# A minibinder for a Streptomyces core-binding domain

A phenylalanine sits on a loop of the target, a core-binding (CB) domain-containing protein from Streptomyces, in a site otherwise rich in arginines. A 63-residue minibinder lays two helices across this surface.

Target sequence: MGSDPSLTLALDRVQDAWQSMAARGEFTEQTLDKFGLLLKRFERYMQLRGAVVLGDVTADLTEDFVTARGRSRHGRVTDSAAATMRLRRSVVRTAYRTMRELGLSDADPARDIVLPARAVGGVRPLAEDEVIDLRHRASFVTRPSRHGAAAALALAGGHSGEIGHIRVRDLDVSHRRVWMHGSTKADARWCPLDDWGLNVLTSRAKFVSARQLRRESAPNARLAVSDRHGSDAYLQARACVALGDLLKRIGLGDEEDIKPSSVTAWAAVAEFERTGHIEDAARRLGLRSLDRAAAVIGHTWRTPGPEDGQEALGA

Starting binder: MKKEKVKEKVEGFLEDFGESLEEVIDYLKKGKIVDAIYRLREVRRNYKKRYKKLLKEIKELKK

Here is the predicted structure of the unmutated complex.
């Protein structure tokens, strides 16, 4: 940690790194465009306030940028404004994570910024930019971790009550899927895995298999919790701790509307966005009720009744 | 007193803390000093908060 780097040069390095990540498929091109534009706005905002080196960027200035123009003329924060503030926060957090990876800074000036919950209340799904950060944080550890495995299982559609039960034998690498055992609230189902999820779970499966005392025990090893036996409640708690720790690492640990179930909820959002069909979102999470699926993703798919599914979102 | 539940919470806390320290060690072994420093600061902050929460949970279990 030598001299304080130039703000402009550091952020140029970040833009270059993000372009490389997009070329590898780690960012969509739409996300790259949004992040690039907002990072340039961040730089200019700080320069207009006299910042020349990274150390000039304070937590207070960063919060001012994140929340700028976030209120209506009547002082209220709309859901659209809150989403904009969350995206700005994600861009700054991702930029500083990238700078840490490049060796330019160990700072995180946006880490403690807490933004308003969505207007309807309850648990919200992670946004795509938050999932990008989650994946990167889980992927850039130096060895396969149970935290990464828990994230991959939740992003595939696993609930906290299911994740702790998933064993090596539940991973079907050749068909790129994982078996979710279901619960009283969710049907058992195969959940497809994207490239990231398959890579994380395959690496974790090899890691835990190699640590078994007996080769024949390898298929029984759990992916997201330690090998100790425990009650369903214990396994669920350990899965929730793993997801909660990752959410804390990406700066969402103090957000009122973010819980471990926010990770699982993203899988439903992503499925709905891909197909346009709420039935597919419901199937991904094993839900029998389309109203519950709509509540999970925050979608009104017909004339809404009194929020009959809102409290069905689990932690 | 619910000794088994207290033991589970303490063992879970120690396991999570140990895993976090192994991550720092792994960064150091790979020469990623900035990542190691950042992660260590995160561990310190997180486990100060988690220790206070653990003490409250143990107190409630002893009622």

All structures and binding effects here are model predictions, and experiments might show something different. Each trial edits the template, meaning the best design so far, and is compared with it.

## Helix 1 and the target's loop

The binder's Y27 only grazes the target's F140, V141 and T142, so what does Y27->H do to predicted binding? It improves, and H27 enters the template. The smaller ring makes no lasting contact with the target in this model, so the contacts leave the gain unexplained.

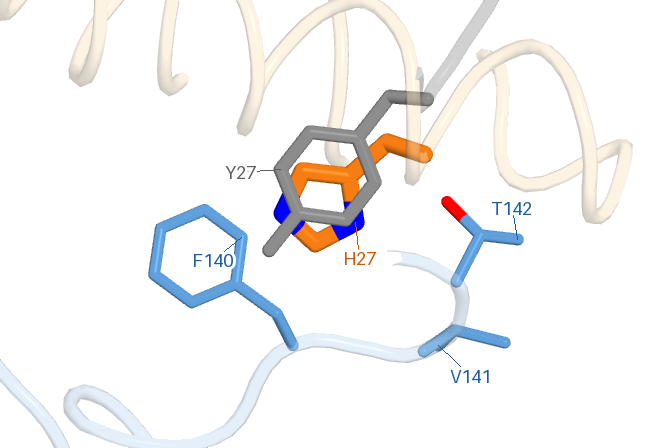
Y27->H beside the target's F140, V141 and T142, with the old side chain gray, the new one orange and target residues blue. In every panel, a dashed line is a polar contact in that particular model; the text goes by what most predictions agree on, which may be fewer bonds.

Does S20->D, at a binder position with no regular target partner, make the modelled complex less stable? Yes, and S20 stays. The aspartate forms a salt bridge with the target's R249 but also approaches its D245, where repulsion may offset the attraction.

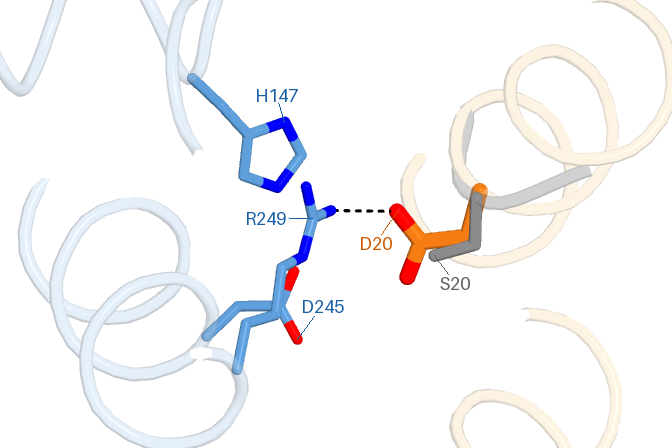
S20->D with the target's H147, D245 and R249.

## The start of helix 2 and its partners on helix 1

The binder's E15 pairs with the target's R238, and its D35 rests against R100. Would E15->N with D35->Q be a favourable change? No, the prediction is unfavourable, and both are dropped. Q35 lies against the target's R100 and E101, while N15 loses touch with the target. The broken salt bridge is a plausible cost, though neither edit is tested alone.

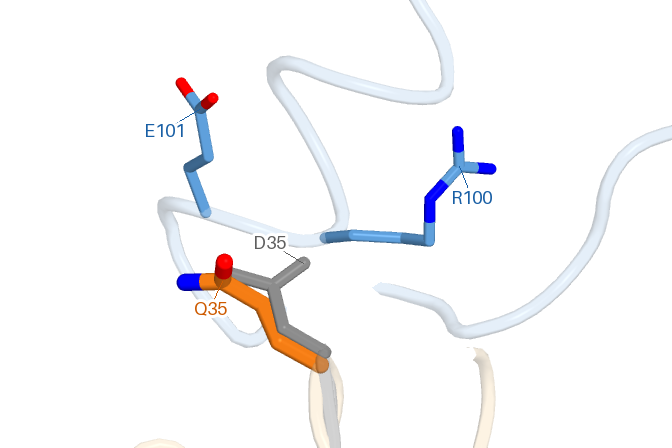
D35->Q with the target's R100 and E101.

On helix 2, Y38 lies against the target's R100 and hydrogen-bonds to D108, while R45 touches the like-charged R111. Do Y38->I and R45->K together weaken or strengthen predicted binding? They weaken it and are discarded. I38 merely brushes R111, K45 has no settled contact, and the binder's R41 loses its salt bridge to the target's D106. Isoleucine lacks tyrosine's reach and hydroxyl, which may matter, but the lysine could share the blame.

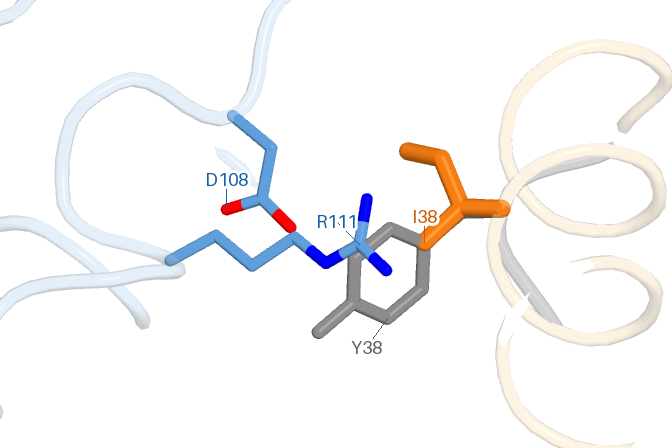
Y38->I with the target's D108 and R111, the old binder superimposed on the new pose.

The binder's E22 skims the target's R143, and its V34 sits against R100, G103 and D106. How does modelled binding respond to E22->Q with V34->I? It improves, and both join the template. Q22 settles against R143, I34 lies on G103 and D106, and the binder's D26 regains a salt bridge to R143 seen in the starting design. A better fit around that arginine or a fuller side chain at 34 could be responsible.

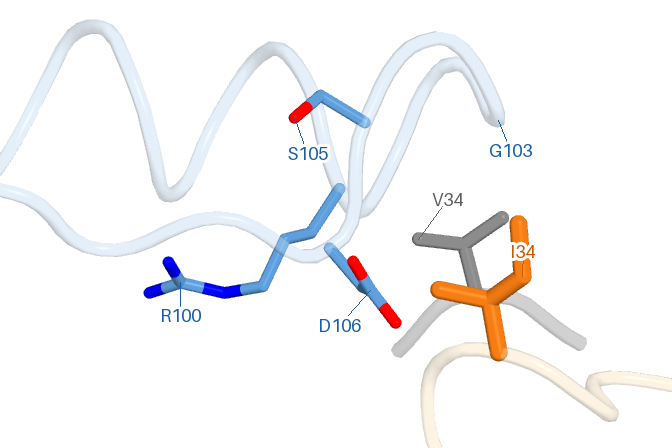
V34->I with the target's R100, G103, S105 and D106.

## Around the target's F140 and Y234

The binder's E8 leans on the target's Y234, while its D26 hydrogen-bonds to T142 and pairs with R143. Do E8->T and D26->W destabilise the predicted complex? Yes, severely, and neither is kept. T8 still meets Y234, but W26 trades the aspartate's polar contacts for contact with F140. The binder's Q22 and K30 also come away from that loop, which suggests position 26 as the source of the trouble without isolating it.

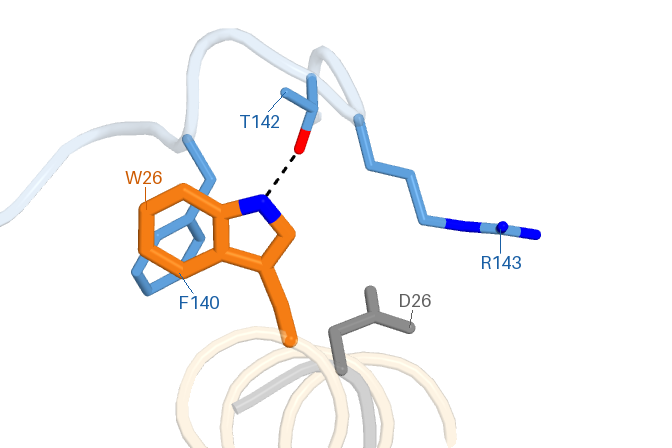
D26->W with the target's F140, T142 and R143.

K32, in the binder's loop, has no stable partner, and D35 now touches the target's F140. Is K32->R with D35->V a welcome change? Yes, it is predicted to be favourable, and both are carried forward. R32 lies against F140, V35 fits against the target's R100 and E101, and the binder's I34 adds contact with S105. Arginine's flat, charged tip suits an aromatic ring, and valine may suit the hydrocarbon stretches of R100 and E101. This trial cannot divide the credit.

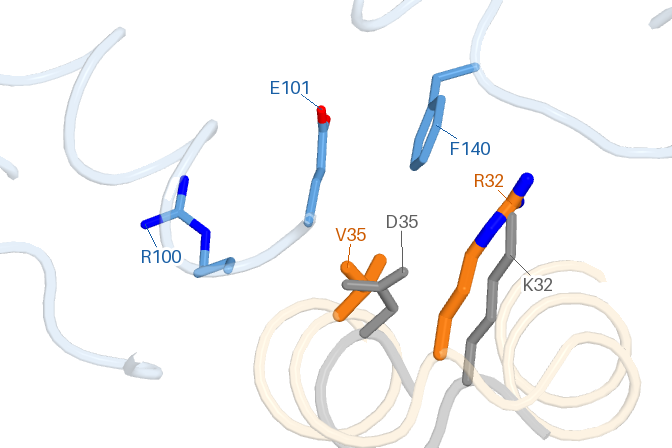
D35->V and K32->R with the target's R100, E101 and F140.

## Along helix 1

With the binder's S20 still lacking a partner, does S20->D weaken or strengthen binding in this newer template? Neither: the prediction holds steady, and serine remains. D20 again pairs with the target's R249 while sitting near D245. In neither template does the added salt bridge pay, perhaps because it comes with an acidic neighbour.

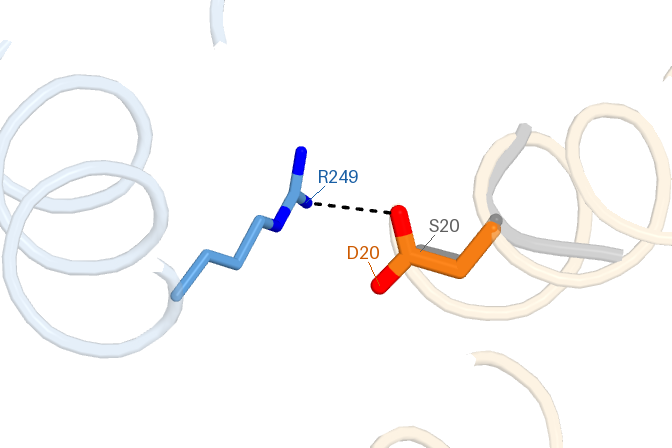
S20->D with the target's R249.

What is the effect of I25->A, where the binder's isoleucine makes no consistent target contact? Predicted binding is essentially unaltered, and I25 stays. The alanine is also out of contact, so the interface probably asks little of this side chain.

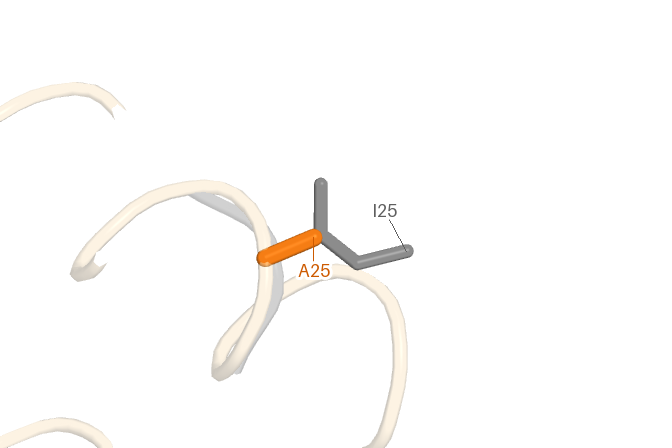
I25->A, with no target residue near enough to draw.

The backbone of the binder's G12 hydrogen-bonds to the target's R238. Does G12->A make the association less stable? No, computed stability is about the same, and the template keeps glycine. A12 touches R238, while the binder's E11 loses its salt bridge to R228. There seems to be room for a methyl group, but no net reward.

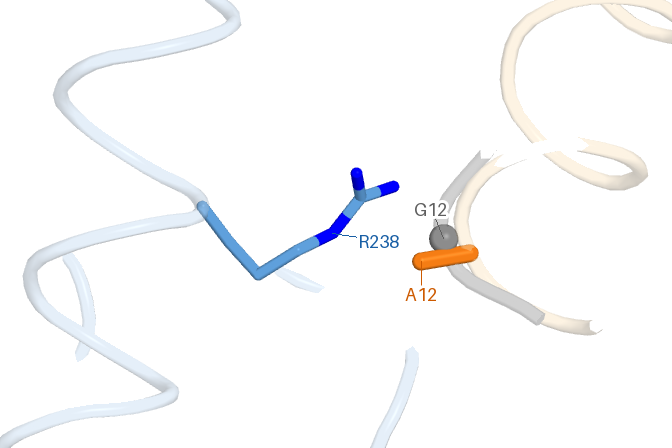
G12->A with the target's R238.

## The target's arginines

The binder's R39 rests on the target's R249, close to R137, and its R45 touches R111, all positive beside positive. Might R39->Y with R45->A be favourable? No, it is strongly unfavourable in the model, and both are rejected. Y39 lies against R137 and hydrogen-bonds to it, A45 is out of contact, and the binder's R32 leaves F140. Relieving like charges is no guarantee of improvement: these long side chains may supply useful packing, though their separate roles are unresolved.

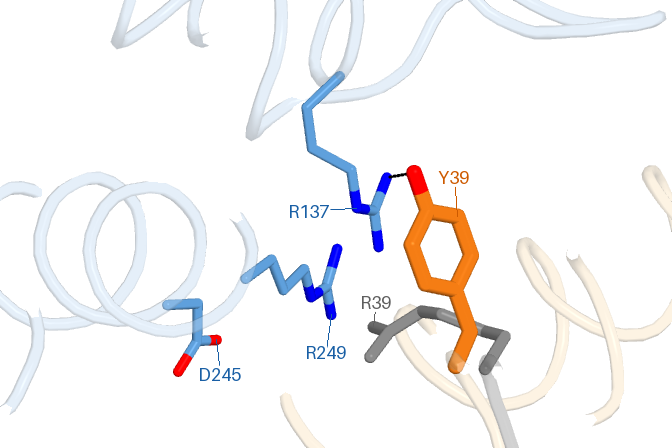
R39->Y with the target's R137, D245 and R249.

The binder's D26 sits against the target's T142 and pairs with R143, so does D26->M alone weaken or strengthen binding? Predicted binding weakens sharply, and D26 stays. Methionine still touches T142 but cannot form the salt bridge, and the binder's Q22 again loses R143. With the tryptophan result, this suggests the loop prefers a short acid to a larger nonpolar residue.

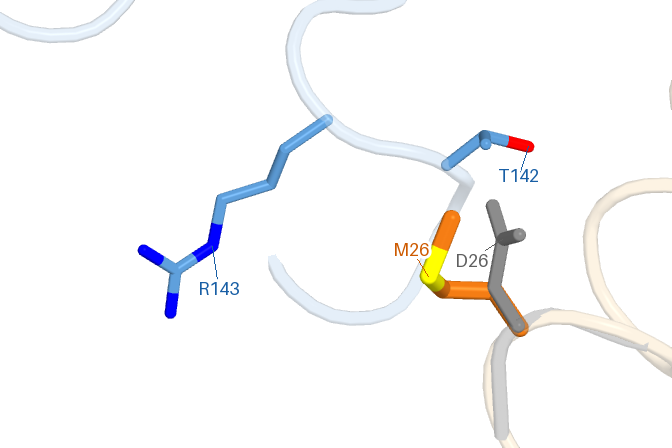
D26->M with the target's T142 and R143.

## The target's helix from Y234 to R249, and the binder's turn

The binder's N46 hydrogen-bonds to the target's D245 and K248, and its R50 lies near the like-charged R238. How do N46->H and R50->Y affect modelled binding? They leave it much as it was and are not adopted. H46 only brushes the old partners, and Y50 finds none. Either lost hydrogen bonds balance relieved repulsion, or neither counts for much.

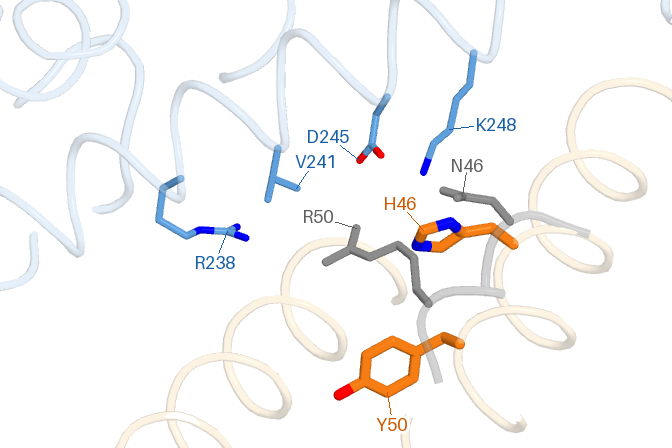
N46->H and R50->Y with the target's R238, V241, D245 and K248.

The binder's G12 has its backbone bond to the target's R238, and its R32 lies against F140. Do G12->A and R32->K make the predicted complex less stable? Yes, and the template stands. A12 touches R238 as before, while K32 leaves F140 and just grazes E101. Since G12->A alone is neutral in this template, the lysine is the likely cause, implying that arginine's shape matters beyond its charge.

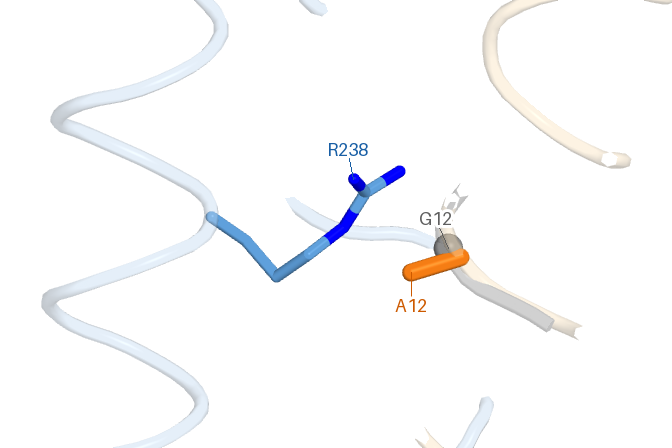
G12->A with the target's R238.

Would it help to swap charges with E8->R, where the glutamate rests on the target's Y234, and add one with N46->D, where the asparagine bonds to D245 and K248? The predicted effect is neutral, so neither is retained. R8 keeps Y234 and pairs with the target's D227, while D46 pairs with K248 but sits near D245. The binder's E11 loses R228 and its G12 loses R238, so gains and losses may cancel.

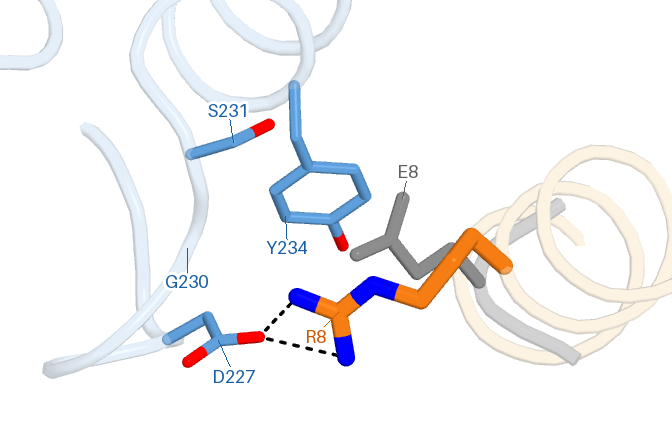
E8->R with the target's D227, G230, S231 and Y234.

The binder's E8 touches the target's Y234, and its I34 covers R100, G103, S105 and D106. Do E8->K and I34->R weaken or strengthen binding? Neither, by the prediction, and the template is unchanged. K8 keeps Y234 and pairs with the target's D227, while R34 covers the same patch as isoleucine and adds a salt bridge to D106. Again the binder's E11 and G12 lose their partners, possibly offsetting the new pairs.

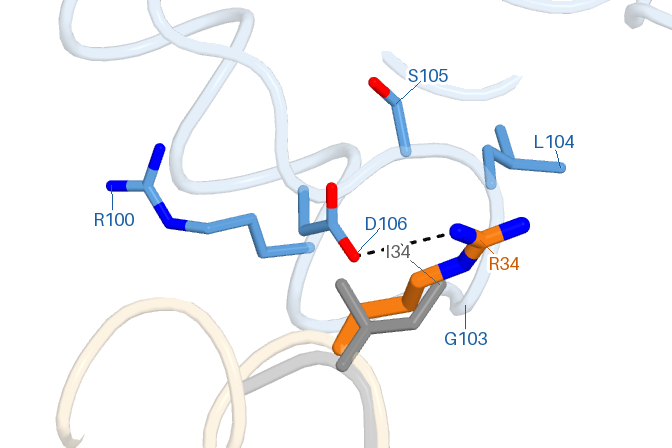
I34->R with the target's R100, G103, L104, S105 and D106.

The binder's V35 nestles against the target's R100 and E101, so what follows from V35->L? Predicted binding suffers greatly, and valine stays. The model cannot place this variant on the target with confidence, so its contacts are unknown. Leucine may fit poorly where compact valine sits well, though that is only an inference.

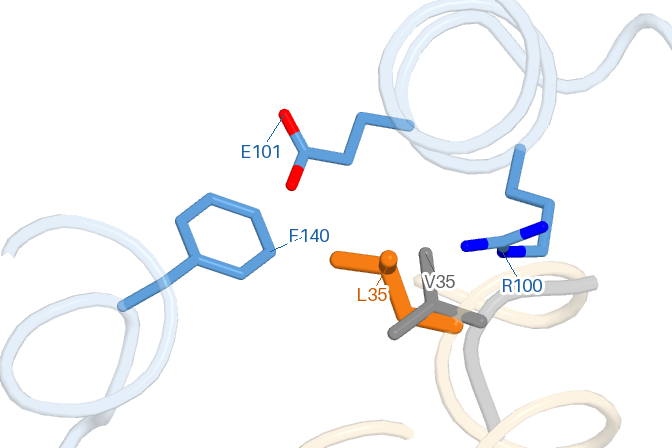
V35->L with the target's R100, E101 and F140, the variant superimposed on the earlier design's pose.

## What the target wants

The best design carries E22->Q, Y27->H, K32->R, V34->I and D35->V. Its predicted binding is far better than that of the starting binder, and its interface is modelled with confidence.

Best design: MKKEKVKEKVEGFLEDFGESLQEVIDHLKKGRIIVAIYRLREVRRNYKKRYKKLLKEIKELKK

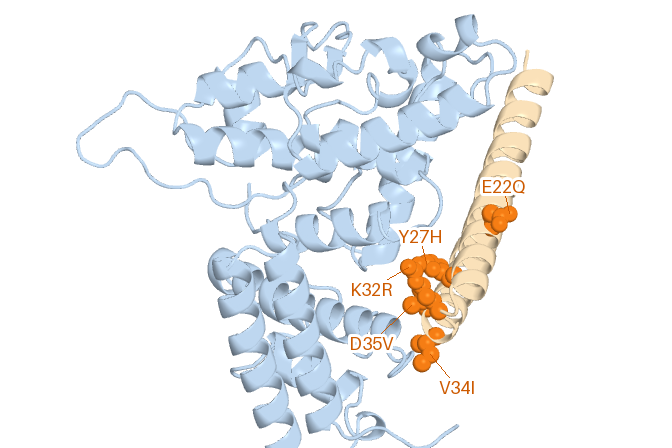
The whole final complex, with the target pale blue, the binder pale orange and side chains that differ from the start as orange spheres.

The predictions favour an acidic helix 1 facing the target's arginines. The binder's E11 pairs with R228, E15 and D16 with R146 and R238, E19 with R146, and E23 with R249, although most of these go untested. The clearest preference is for aspartate at 26, beside the target's T142 and R143, with Q22 alongside.

At the target's F140, the predictions favour arginine over lysine at binder position 32, and histidine over tyrosine at 27, where H27 touches the phenylalanine in the final model. Helix 2 does best with a compact valine at 35 against R100 and E101. Position 34 covers the target's G103 to D106 loop and appears to accept isoleucine or arginine. Paired trials argue for keeping the binder's Y38, bonded to D108, and its R39 and R45, despite their positive neighbours.

Binder positions 8, 12, 25, 46 and 50 look more forgiving. The predictions advise against larger nonpolar residues at 26, leucine at 35 and aspartate at 20, and against assuming that another salt bridge or one less like-charge pair will improve a design.